The target is a DUF2807 domain-containing protein from Flavobacterium.

Target sequence: MKNIVKSITTIAAALAFLTTSSCVQFNDNEIVGSGNVKTETRKINGPFDSVKSERGLDVVIVQSDEVSVVIEADDNLLPKIETKLDGKTLVITTEFNSYSNVSSKKITVKMPTIKGLEAESGSTMTSEGNLRSEKLELTSSSGSNLKVSVEADKLTADSSSGSGIEVSGKALNFSTSSSSGSHVTAGDLLANEIAADASSGSSILVHPILKLSGEASSGGSVKYNNEPKSFTKDESSGGSVSKE

Starting minibinder: MSLEDRLAELSRTSKNRAIRFAFVGLLSIYHQFQNQIRERDDDDDDDDEETEEFNEEILEIAEELLALD

In silico complex, binder last:
Amino acid sequence: MKNIVKSITTIAAALAFLTTSSCVQFNDNEIVGSGNVKTETRKINGPFDSVKSERGLDVVIVQSDEVSVVIEADDNLLPKIETKLDGKTLVITTEFNSYSNVSSKKITVKMPTIKGLEAESGSTMTSEGNLRSEKLELTSSSGSNLKVSVEADKLTADSSSGSGIEVSGKALNFSTSSSSGSHVTAGDLLANEIAADASSGSSILVHPILKLSGEASSGGSVKYNNEPKSFTKDESSGGSVSKE
Amino acid sequence: MSLEDRLAELSRTSKNRAIRFAFVGLLSIYHQFQNQIRERDDDDDDDDEETEEFNEEILEIAEELLALD
């Protein structure tokens, strides 16, 4: 029985390794940067309260009563960066997924009301200053990174597929999940009540004040750097919920 | 209602968002002090007096925040 279990585990690990290696597709959309950076202001034909970054672009969010979208990029990349609305979400993307000698691929978004920020496909999204919102949803996936400072009544942060979210500030209610080797770093986010769920080798760090409900499974890790007044945990399949 | 419960309620219910998050900060400070008192090796009268003085300071700050709300 032990030898059979070891063989199954070895085969499953080998299959997972093979699928990850065989899933690499050739990306025929590489751009070589001109090295000549230009600046362009984009006109957005409608309101938005959420921003999504894609395809390795670097987005900076600034909360402001003025609405603007400014691109700083190599002059051969600049016209290829799309800034389009999908409902109330400003999607910032391009056809490229690989960059060589690109000096800048930065988009600065000023907006007054912020309800959702999403980073995908190796992109980076950061904030300048504190973002204030009643309800703010943060999402990061596919190797992307999201780093923000917030004051939110209700905050969610969901990270997956090797991505990361770093969040600081204050929240009343914080709900967060992490999976597939991703991480959420919120040790500097003071939050009254937290629900945290880490799975599939991922990790979460939180700072609860009144309540923590922590779940960890499949090698996931939830750590807290402050002892909450009320604490529950659910650990399974090698998951761990523990004080840092 | 305990002081901790009052601070938590004010962090949820104050009308001004900046004031609500000031109460989150104040609650965190209060909670850290309580944790420090609980973790001391001795239990003497100086701890009781220190706690009372601290609570009075917390209440003064809370009243100032409410006046701004």
């Amino acid at each position: 029985m032990k030898n059979i279990v070891k063989s199954i585990t070895t085969i499953a690990a080998a299959l997972a390794f093979l699928t990850t290696s065989s899933c690499v597709q050739f990306n025929d959309n590489e751009i070589v940067g001109s090295g000549n950076v230009k600046t362009e202001t984009r006109k957005i034909n409608g309101p938005f309260d959420s921003v999504k970054s894609e395809r390795g672009l670097d987005v900076v969010i600034v909360q402001s009563d003025e609405v603007s979208v400014v691109i700083e990029a190599d002059d051969n990349l600049l016209p290829k960066i799309e800034t389009k609305l999908d409902g109330k979400t400003l999607v910032i993307t391009t056809e490229f997924n690989s960059y060589s000698n690109v000096s800048s691929k930065k988009i600065t978004v000023k907006m007054p009301t912020i309800k959702g920020l999403e980073a995908e496909s190796g992109s980076t999204m950061t904030s300048e200053g504190n973002l204030r919102s009643e309800k703010l949803e943060l999402t990061s996936s596919s190797g992307s990174n999201l780093k923000v400072s917030v004051e939110a009544d209700k905050l969610t942060a969901d990270s997956s597929s090797g991505s990361g979210i770093e969040v600081s500030g204050k929240a009343l209610n914080f709900s967060t999940s992490s999976s597939s080797g991703s991480h959420v770093t919120a040790g500097d986010l003071l939050a009254n009540e937290i629900a945290a769920d880490a799975s599939s080798g991922s990790s979460i760090l939180v700072h609860p004040i009144l309540k923590l409900s922590g779940e960890a499974s499949s090698g996931g890790s939830v750590k807290y750097n402050n002892e909450p007044k009320s604490f529950t945990k659910d650990e399974s399949s090698g998951g761990s919920v523990s004080k840092e | 209602m305990s002081l901790e419960d009052r601070l938590a309620e004010l962090s949820r219910t104050s009308k001004n968002r900046a004031i609500r998050f000031a109460f989150v900060g104040l609650l965190s400070i209060y909670h850290q002090f309580q944790n420090q008192i609980r973790e001391r090796d001795d239990d003497d009268d100086d701890d009781d007096e220190e706690t009372e003085e601290f609570n009075e300071e917390i209440l003064e700050i809370a009243e100032e925040l409410l006046a701004l709300d």

Every structure and outcome here comes from computational prediction, and none has been confirmed by experiment.

## Design 1: E4L+S28D

Binder E4, in the first helix, lies against target L210 and forms a salt bridge with K229. Binder S28, in the second helix, rests on target I209. Is E4L+S28D harmful or helpful?

Very helpful, the prediction says, and this becomes the working design. L4 gives up the salt bridge but stays against L210 and K229. D28 reaches target L190 as well as I209, and hydrogen-bonds to H207. A greasier neighbor for L210 and a polar partner for H207 both make sense, though their contributions can't be separated.

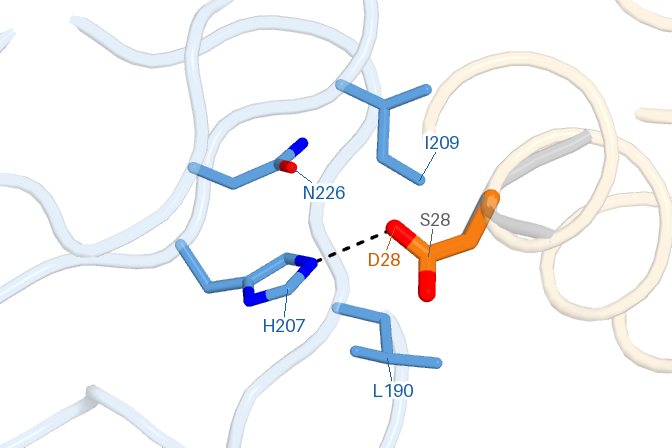
S28D beside target L190, H207 and I209, with the old binder overlaid on the new pose (old side chain gray, new orange, target blue). Each close-up shows one of several predicted models, with close polar atoms joined by dashes; the text goes by what most predictions agree on, which may be fewer bonds.

## Design 2: E50R

Binder E50, in the third helix, has no lasting contact with the target. Does E50R compromise recognition?

No, predicted recognition is essentially unaffected, and the working design stays. R50 finds no steady partner either, so its charge probably matters little.

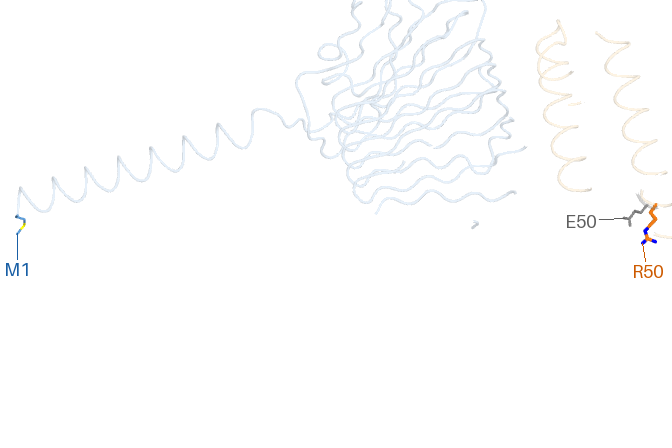
E50R, shown with target M1.

## Design 3: R20Y+Q32M

In the binder's second helix, R20 forms a salt bridge with target D153, while Q32 grazes target H207 and N226. What does R20Y+Q32M do to affinity?

Predicted affinity falls sharply, and the binder can no longer be placed reliably. Both substitutions are dropped. Tyrosine cannot replace the charge that paired with D153, a plausible cause, although Q32M may share the blame.

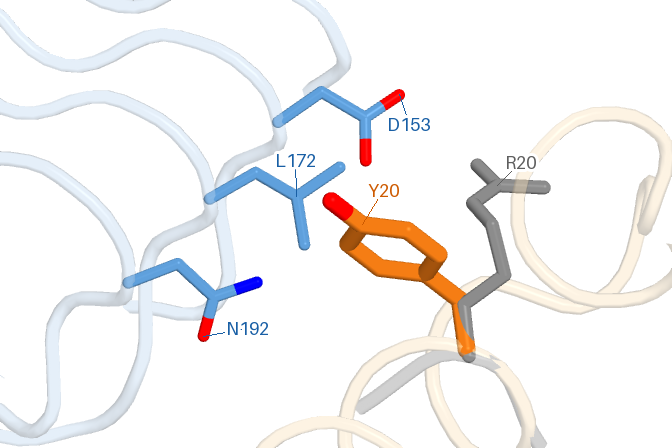
R20Y overlaid on the earlier pose, near target D153, L172 and N192.

## Design 4: G25A+D28S

Binder G25 just brushes target K170 and L190, and D28 holds the hydrogen bond to target H207. Up, down or flat: binding after G25A+D28S?

Far down in the prediction, with no dependable binding arrangement, so neither is kept. Returning to serine may forfeit the H207 bond. But the starting binder docked with S28, so that loss may not be the whole story.

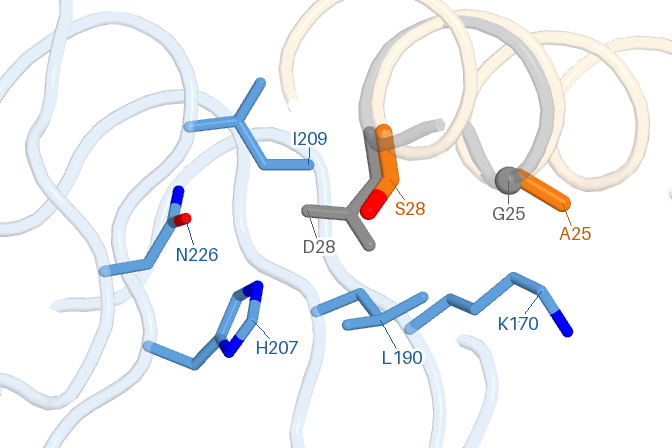
G25A+D28S near target K170, L190, H207 and I209.

## Design 5: L4Y+D5Q+L27Y+N35R

Binder L4 and L27 both lean on target L210, with L4 also meeting K229 and L27 meeting I209. Binder D5 pairs with target K229, and N35 hydrogen-bonds to the target backbone at E227. Which way does L4Y+D5Q+L27Y+N35R push binding?

Steeply downward, by prediction. No convincing complex emerges, and the set is discarded. The tyrosines may crowd L210 while D5Q removes a salt bridge, but no single culprit can be named.

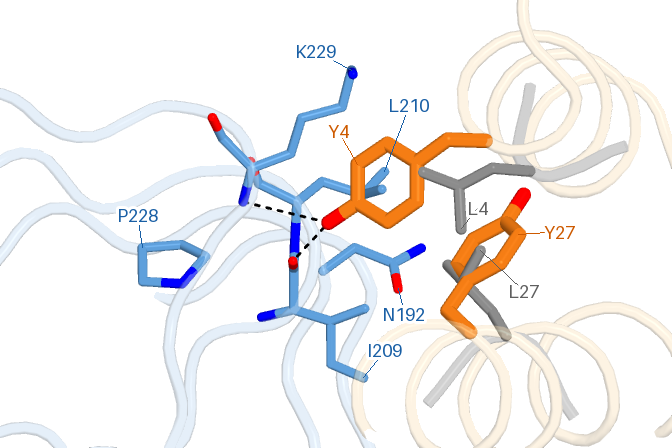
L4Y and L27Y around target I209, L210 and K229.

## Design 6: D28P

Binder D28 sits mid-helix against target L190, H207 and I209. Is D28P harmful or helpful?

Very harmful, apparently: the predicted pose becomes unreliable, and aspartate stays. Proline cannot hydrogen-bond to H207 as aspartate does, and it probably distorts the helix that carries most of the interface.

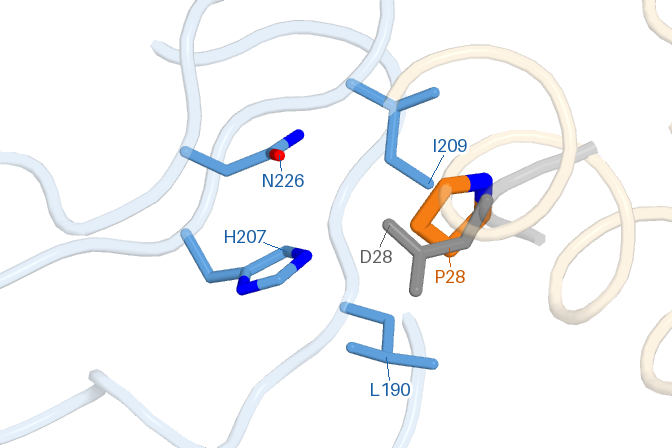
D28P overlaid on the earlier pose, beside target L190, H207 and I209.

## Design 7: F21M

Binder F21, in the second helix, spreads over target E151 to D153 and K170 to L172, with a backbone hydrogen bond to K170. Does F21M compromise recognition?

No, predicted recognition improves, and M21 joins the working design. Methionine keeps E151, A152, K170 and L172 but loses the other contacts, while binder R17 now settles against target S133. A slim, flexible side chain may fit here better than a rigid ring, even though it touches less.

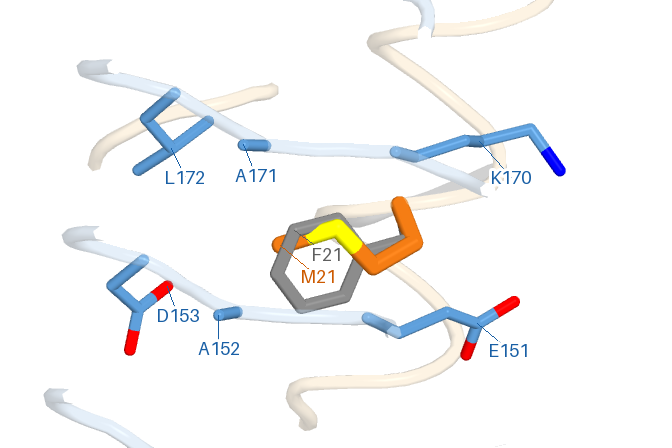
F21M among target E151, A152, D153, K170, A171 and L172.

## Design 8: L4M+S11P+G25M+H31D

Binder L4 meets target L210 and K229, S11 hydrogen-bonds to target N192, and G25 skims K170 and L190. Binder H31 hydrogen-bonds to the target backbone at I209, E227 and K229. How does L4M+S11P+G25M+H31D affect affinity?

Predicted affinity drops a long way, and none of these is retained. M4 keeps leucine's partners, M25 meets K170, and D31 gains a salt bridge to K229 and a hydrogen bond to N226. But the hydrogen bonds from 31 to the target backbone vanish, as do the binder's links from S11 to N192, R17 to D153 and N35 to E227. Those losses, plus a proline in the first helix, likely outweigh the gains.

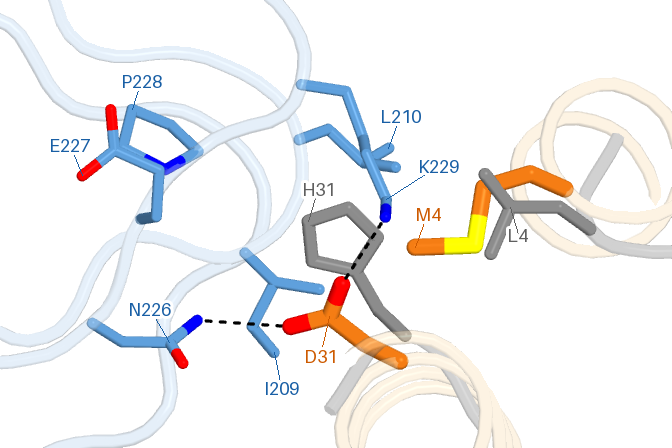
L4M and H31D near target I209, L210, N226, E227 and K229.

## Design 9: Q32R

Binder Q32 makes only glancing contact with target H207 and N226. Up, down or flat: binding after Q32R?

Flat, as modelled, so the working design keeps glutamine. Arginine lies against N226, but this peripheral contact seems to add little.

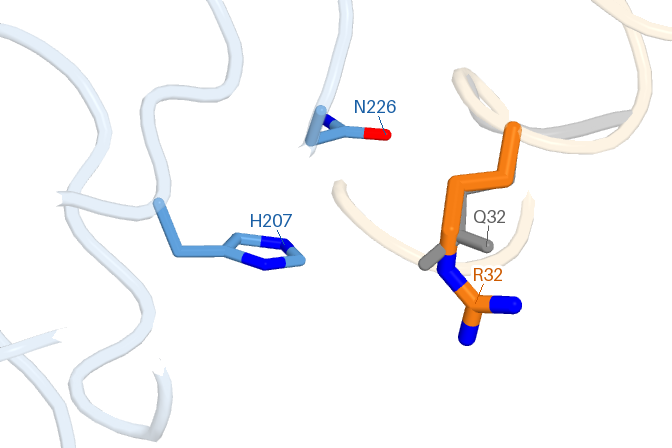
Q32R beside target H207 and N226.

## Design 10: G25R

Binder G25 sits at the edge of target K170 and L190. In which direction does G25R push binding?

Nowhere much: the prediction stays put, and so does the working design. R25 rests against K170. With room for arginine here, the bulk of alanine is an unlikely explanation for design 4, which shifts suspicion toward D28S.

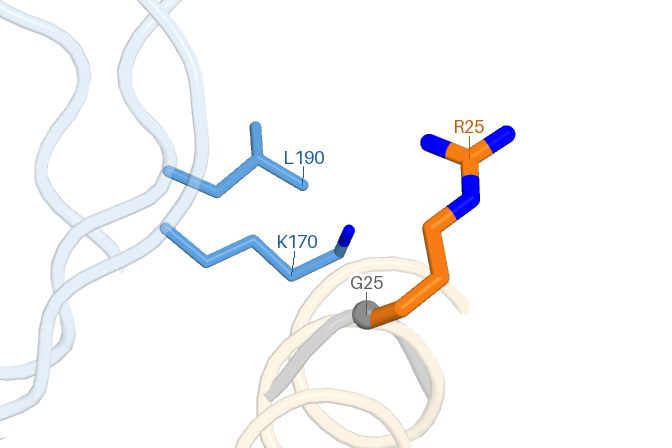
G25R beside target K170 and L190.

## Design 11: R12F+M21Y

Binder R12, in the first helix, lightly touches target L172, and M21 nestles among target E151, A152, K170 and L172. Is R12F+M21Y harmful or helpful?

Harmful, according to the prediction, and both are set aside. F12 contacts target L172, N192 and E193. Y21 hydrogen-bonds to D153 but leaves K170 and L172, while binder R17 loses S133 and L4 loses L210. This fits the idea that a ring at 21 seats the binder less well, though R12F could contribute.

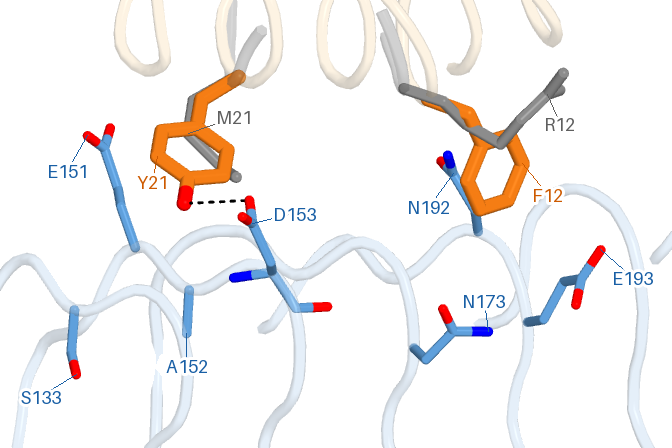
R12F+M21Y with target S133, E151, A152, D153, N192 and E193.

## Design 12: R20H+G25P+L27R+N35A

Along the binder's second helix, R20 pairs with target D153, G25 grazes K170 and L190, L27 covers I209 and L210, and N35 bonds to the E227 backbone. Does R20H+G25P+L27R+N35A compromise recognition?

Yes, severely in the prediction, which yields no trustworthy pose. The working design stands. A weakened charge pair, a mid-helix proline, a charge on a hydrophobic patch and a missing hydrogen bond could each be responsible.

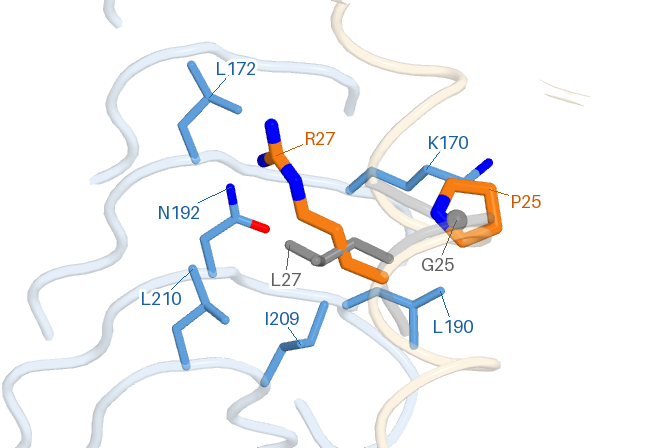
G25P and L27R overlaid on the earlier pose, near target K170, L190, I209 and L210.

## Design 13: I29E+H31R+Q32R+I58V

Binder I29 and I58, in the second and third helices, have no steady target partners, and Q32 brushes target H207 and N226. Binder H31 lies against target I209 and K229 and bonds to the nearby backbone. What does I29E+H31R+Q32R+I58V do to affinity?

Predicted affinity increases, and all four enter the working design. R31 still lies against I209 and K229, now hydrogen-bonding to the backbone at E227 and P228. Arginine's long reach and hydrogen-bond donors suit a loop's exposed carbonyls. Since Q32R alone was neutral and E29 and V58 stay off the target, H31R is the likeliest contributor, though it is not tested alone.

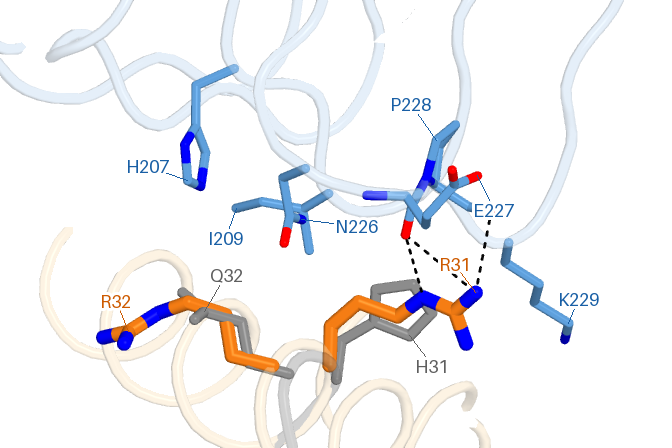
H31R and Q32R near target I209, N226, E227, P228 and K229.

## Design 14: L4Q+R20Y+D28L+N35H

Binder L4 rests on target L210 and K229, R20 pairs with target D153, D28 bonds to H207, and N35 bonds to the E227 backbone. Up, down or flat: binding after L4Q+R20Y+D28L+N35H?

Sharply down, as computed, with the binder's placement left uncertain. Nothing carries forward. Leucine might suit target L190 and I209, but it cannot hydrogen-bond to H207, and R20Y again removes a salt bridge. The individual costs remain unknown.

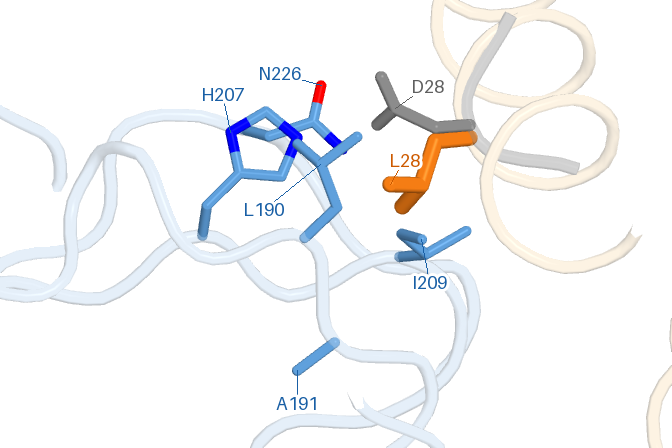
D28L overlaid on the earlier pose, beside target L190, H207 and I209.

## Design 15: R12E

Binder R12 only skims target L172. Which way does R12E push binding?

Neither way, to judge by the prediction, so arginine stays. E12 lands near the like-charged target E193, but water may screen the repulsion at this edge of the interface.

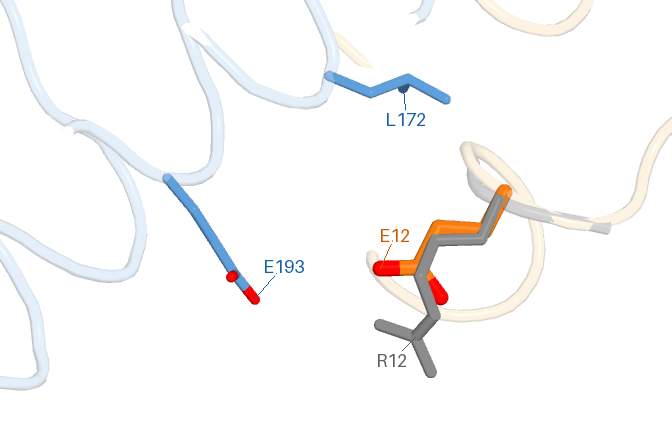
R12E near target L172 and E193.

## Design 16: M21F+V24I+R31N+A67E

Binder M21 contacts target E151, A152, K170 and L172, V24 sits on target K170 and L190, and R31 bonds to the backbone at E227 and P228. Binder A67, in the third helix, has no steady contact. Is M21F+V24I+R31N+A67E harmful or helpful?

Harmful, apparently: predicted binding weakens, and the set is dropped. I24 adds target A171 and L172, N31 hydrogen-bonds to K229 and the I209 and E227 backbone, and E67 stays clear. With F21 back, binder R17 loses S133, echoing design 11, and D5 also loses its salt bridge to K229. The ring is a reasonable suspect, but the other changes may matter too.

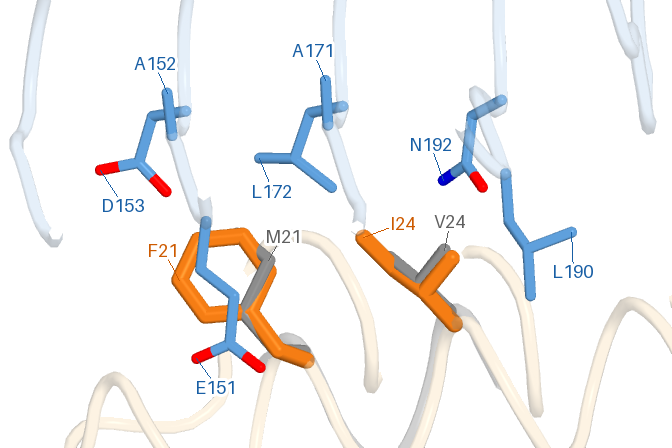
M21F and V24I among target E151, A152, D153, A171, L172 and L190.

## Design 17: R12E+I61E

Binder R12 grazes target L172, while I61, in the third helix, makes no lasting target contact. Does R12E+I61E compromise recognition?

No, predicted recognition is about the same, and neither is adopted. E12 again approaches target E193, and E61 stays off the interface, which probably explains the indifference.

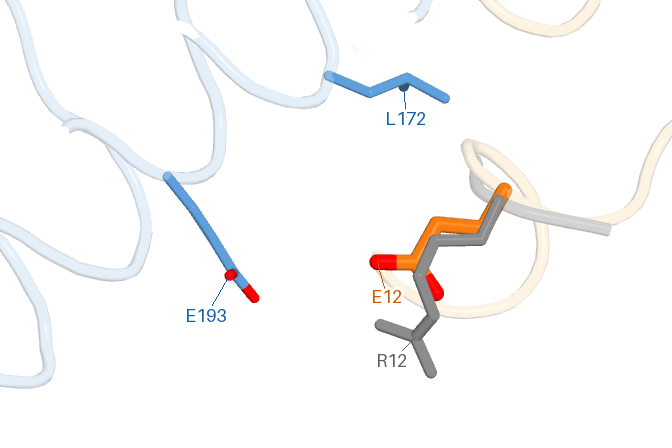
R12E shown with target L172 and E193.

## What the target wants

The best binder overall is design 13, predicted to bind far better than the start and with a confidently modelled interface. It carries E4L+F21M+S28D+I29E+H31R+Q32R+I58V.

Final sequence: MSLLDRLAELSRTSKNRAIRMAFVGLLDEYRRFQNQIRERDDDDDDDDEETEEFNEEVLEIAEELLALD

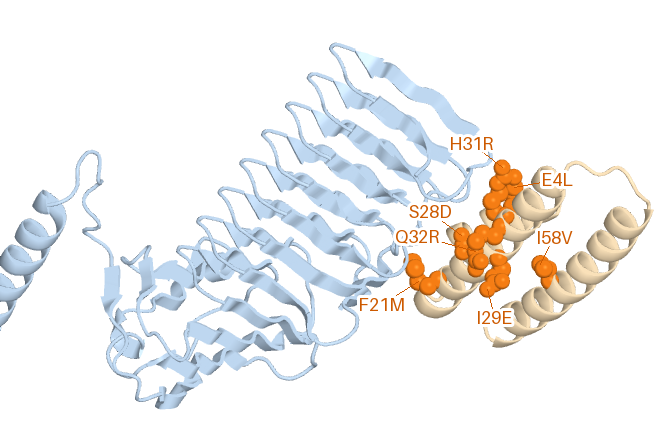
The final complex, with the target pale blue, the binder pale orange and the side chains that differ from the start as orange spheres.

The predictions favor an interface carried by the binder's second helix, with help from the first. At one end, they favor arginines at 17 and 20 facing target D153, and flexible methionine over an aromatic ring at 21, the only gain traced to a single substitution. In the middle, the best design keeps hydrophobic V24 against target K170 and L190, and sets L27 and L4 against target L210. Aspartate at 28 supplies a hydrogen bond to target H207, and every design that replaces it fares far worse.

At the other end, the predictions favor hydrogen-bond donors, R31 and N35, for the target backbone around E227 and P228. Binder D5 pairs with target K229 and S11 with target N192, though these roles are inferred largely from contacts and combined substitutions.

Binder positions 12, 25, 32, 50 and 61 tolerate the charged replacements tried, without predicted gain. The predictions argue against prolines in the contacting helices, giving up R20, and bulky or charged replacements for L27, with the caveat that most of these were tried alongside other changes. They also warn against counting on a new contact when it comes at the cost of established ones.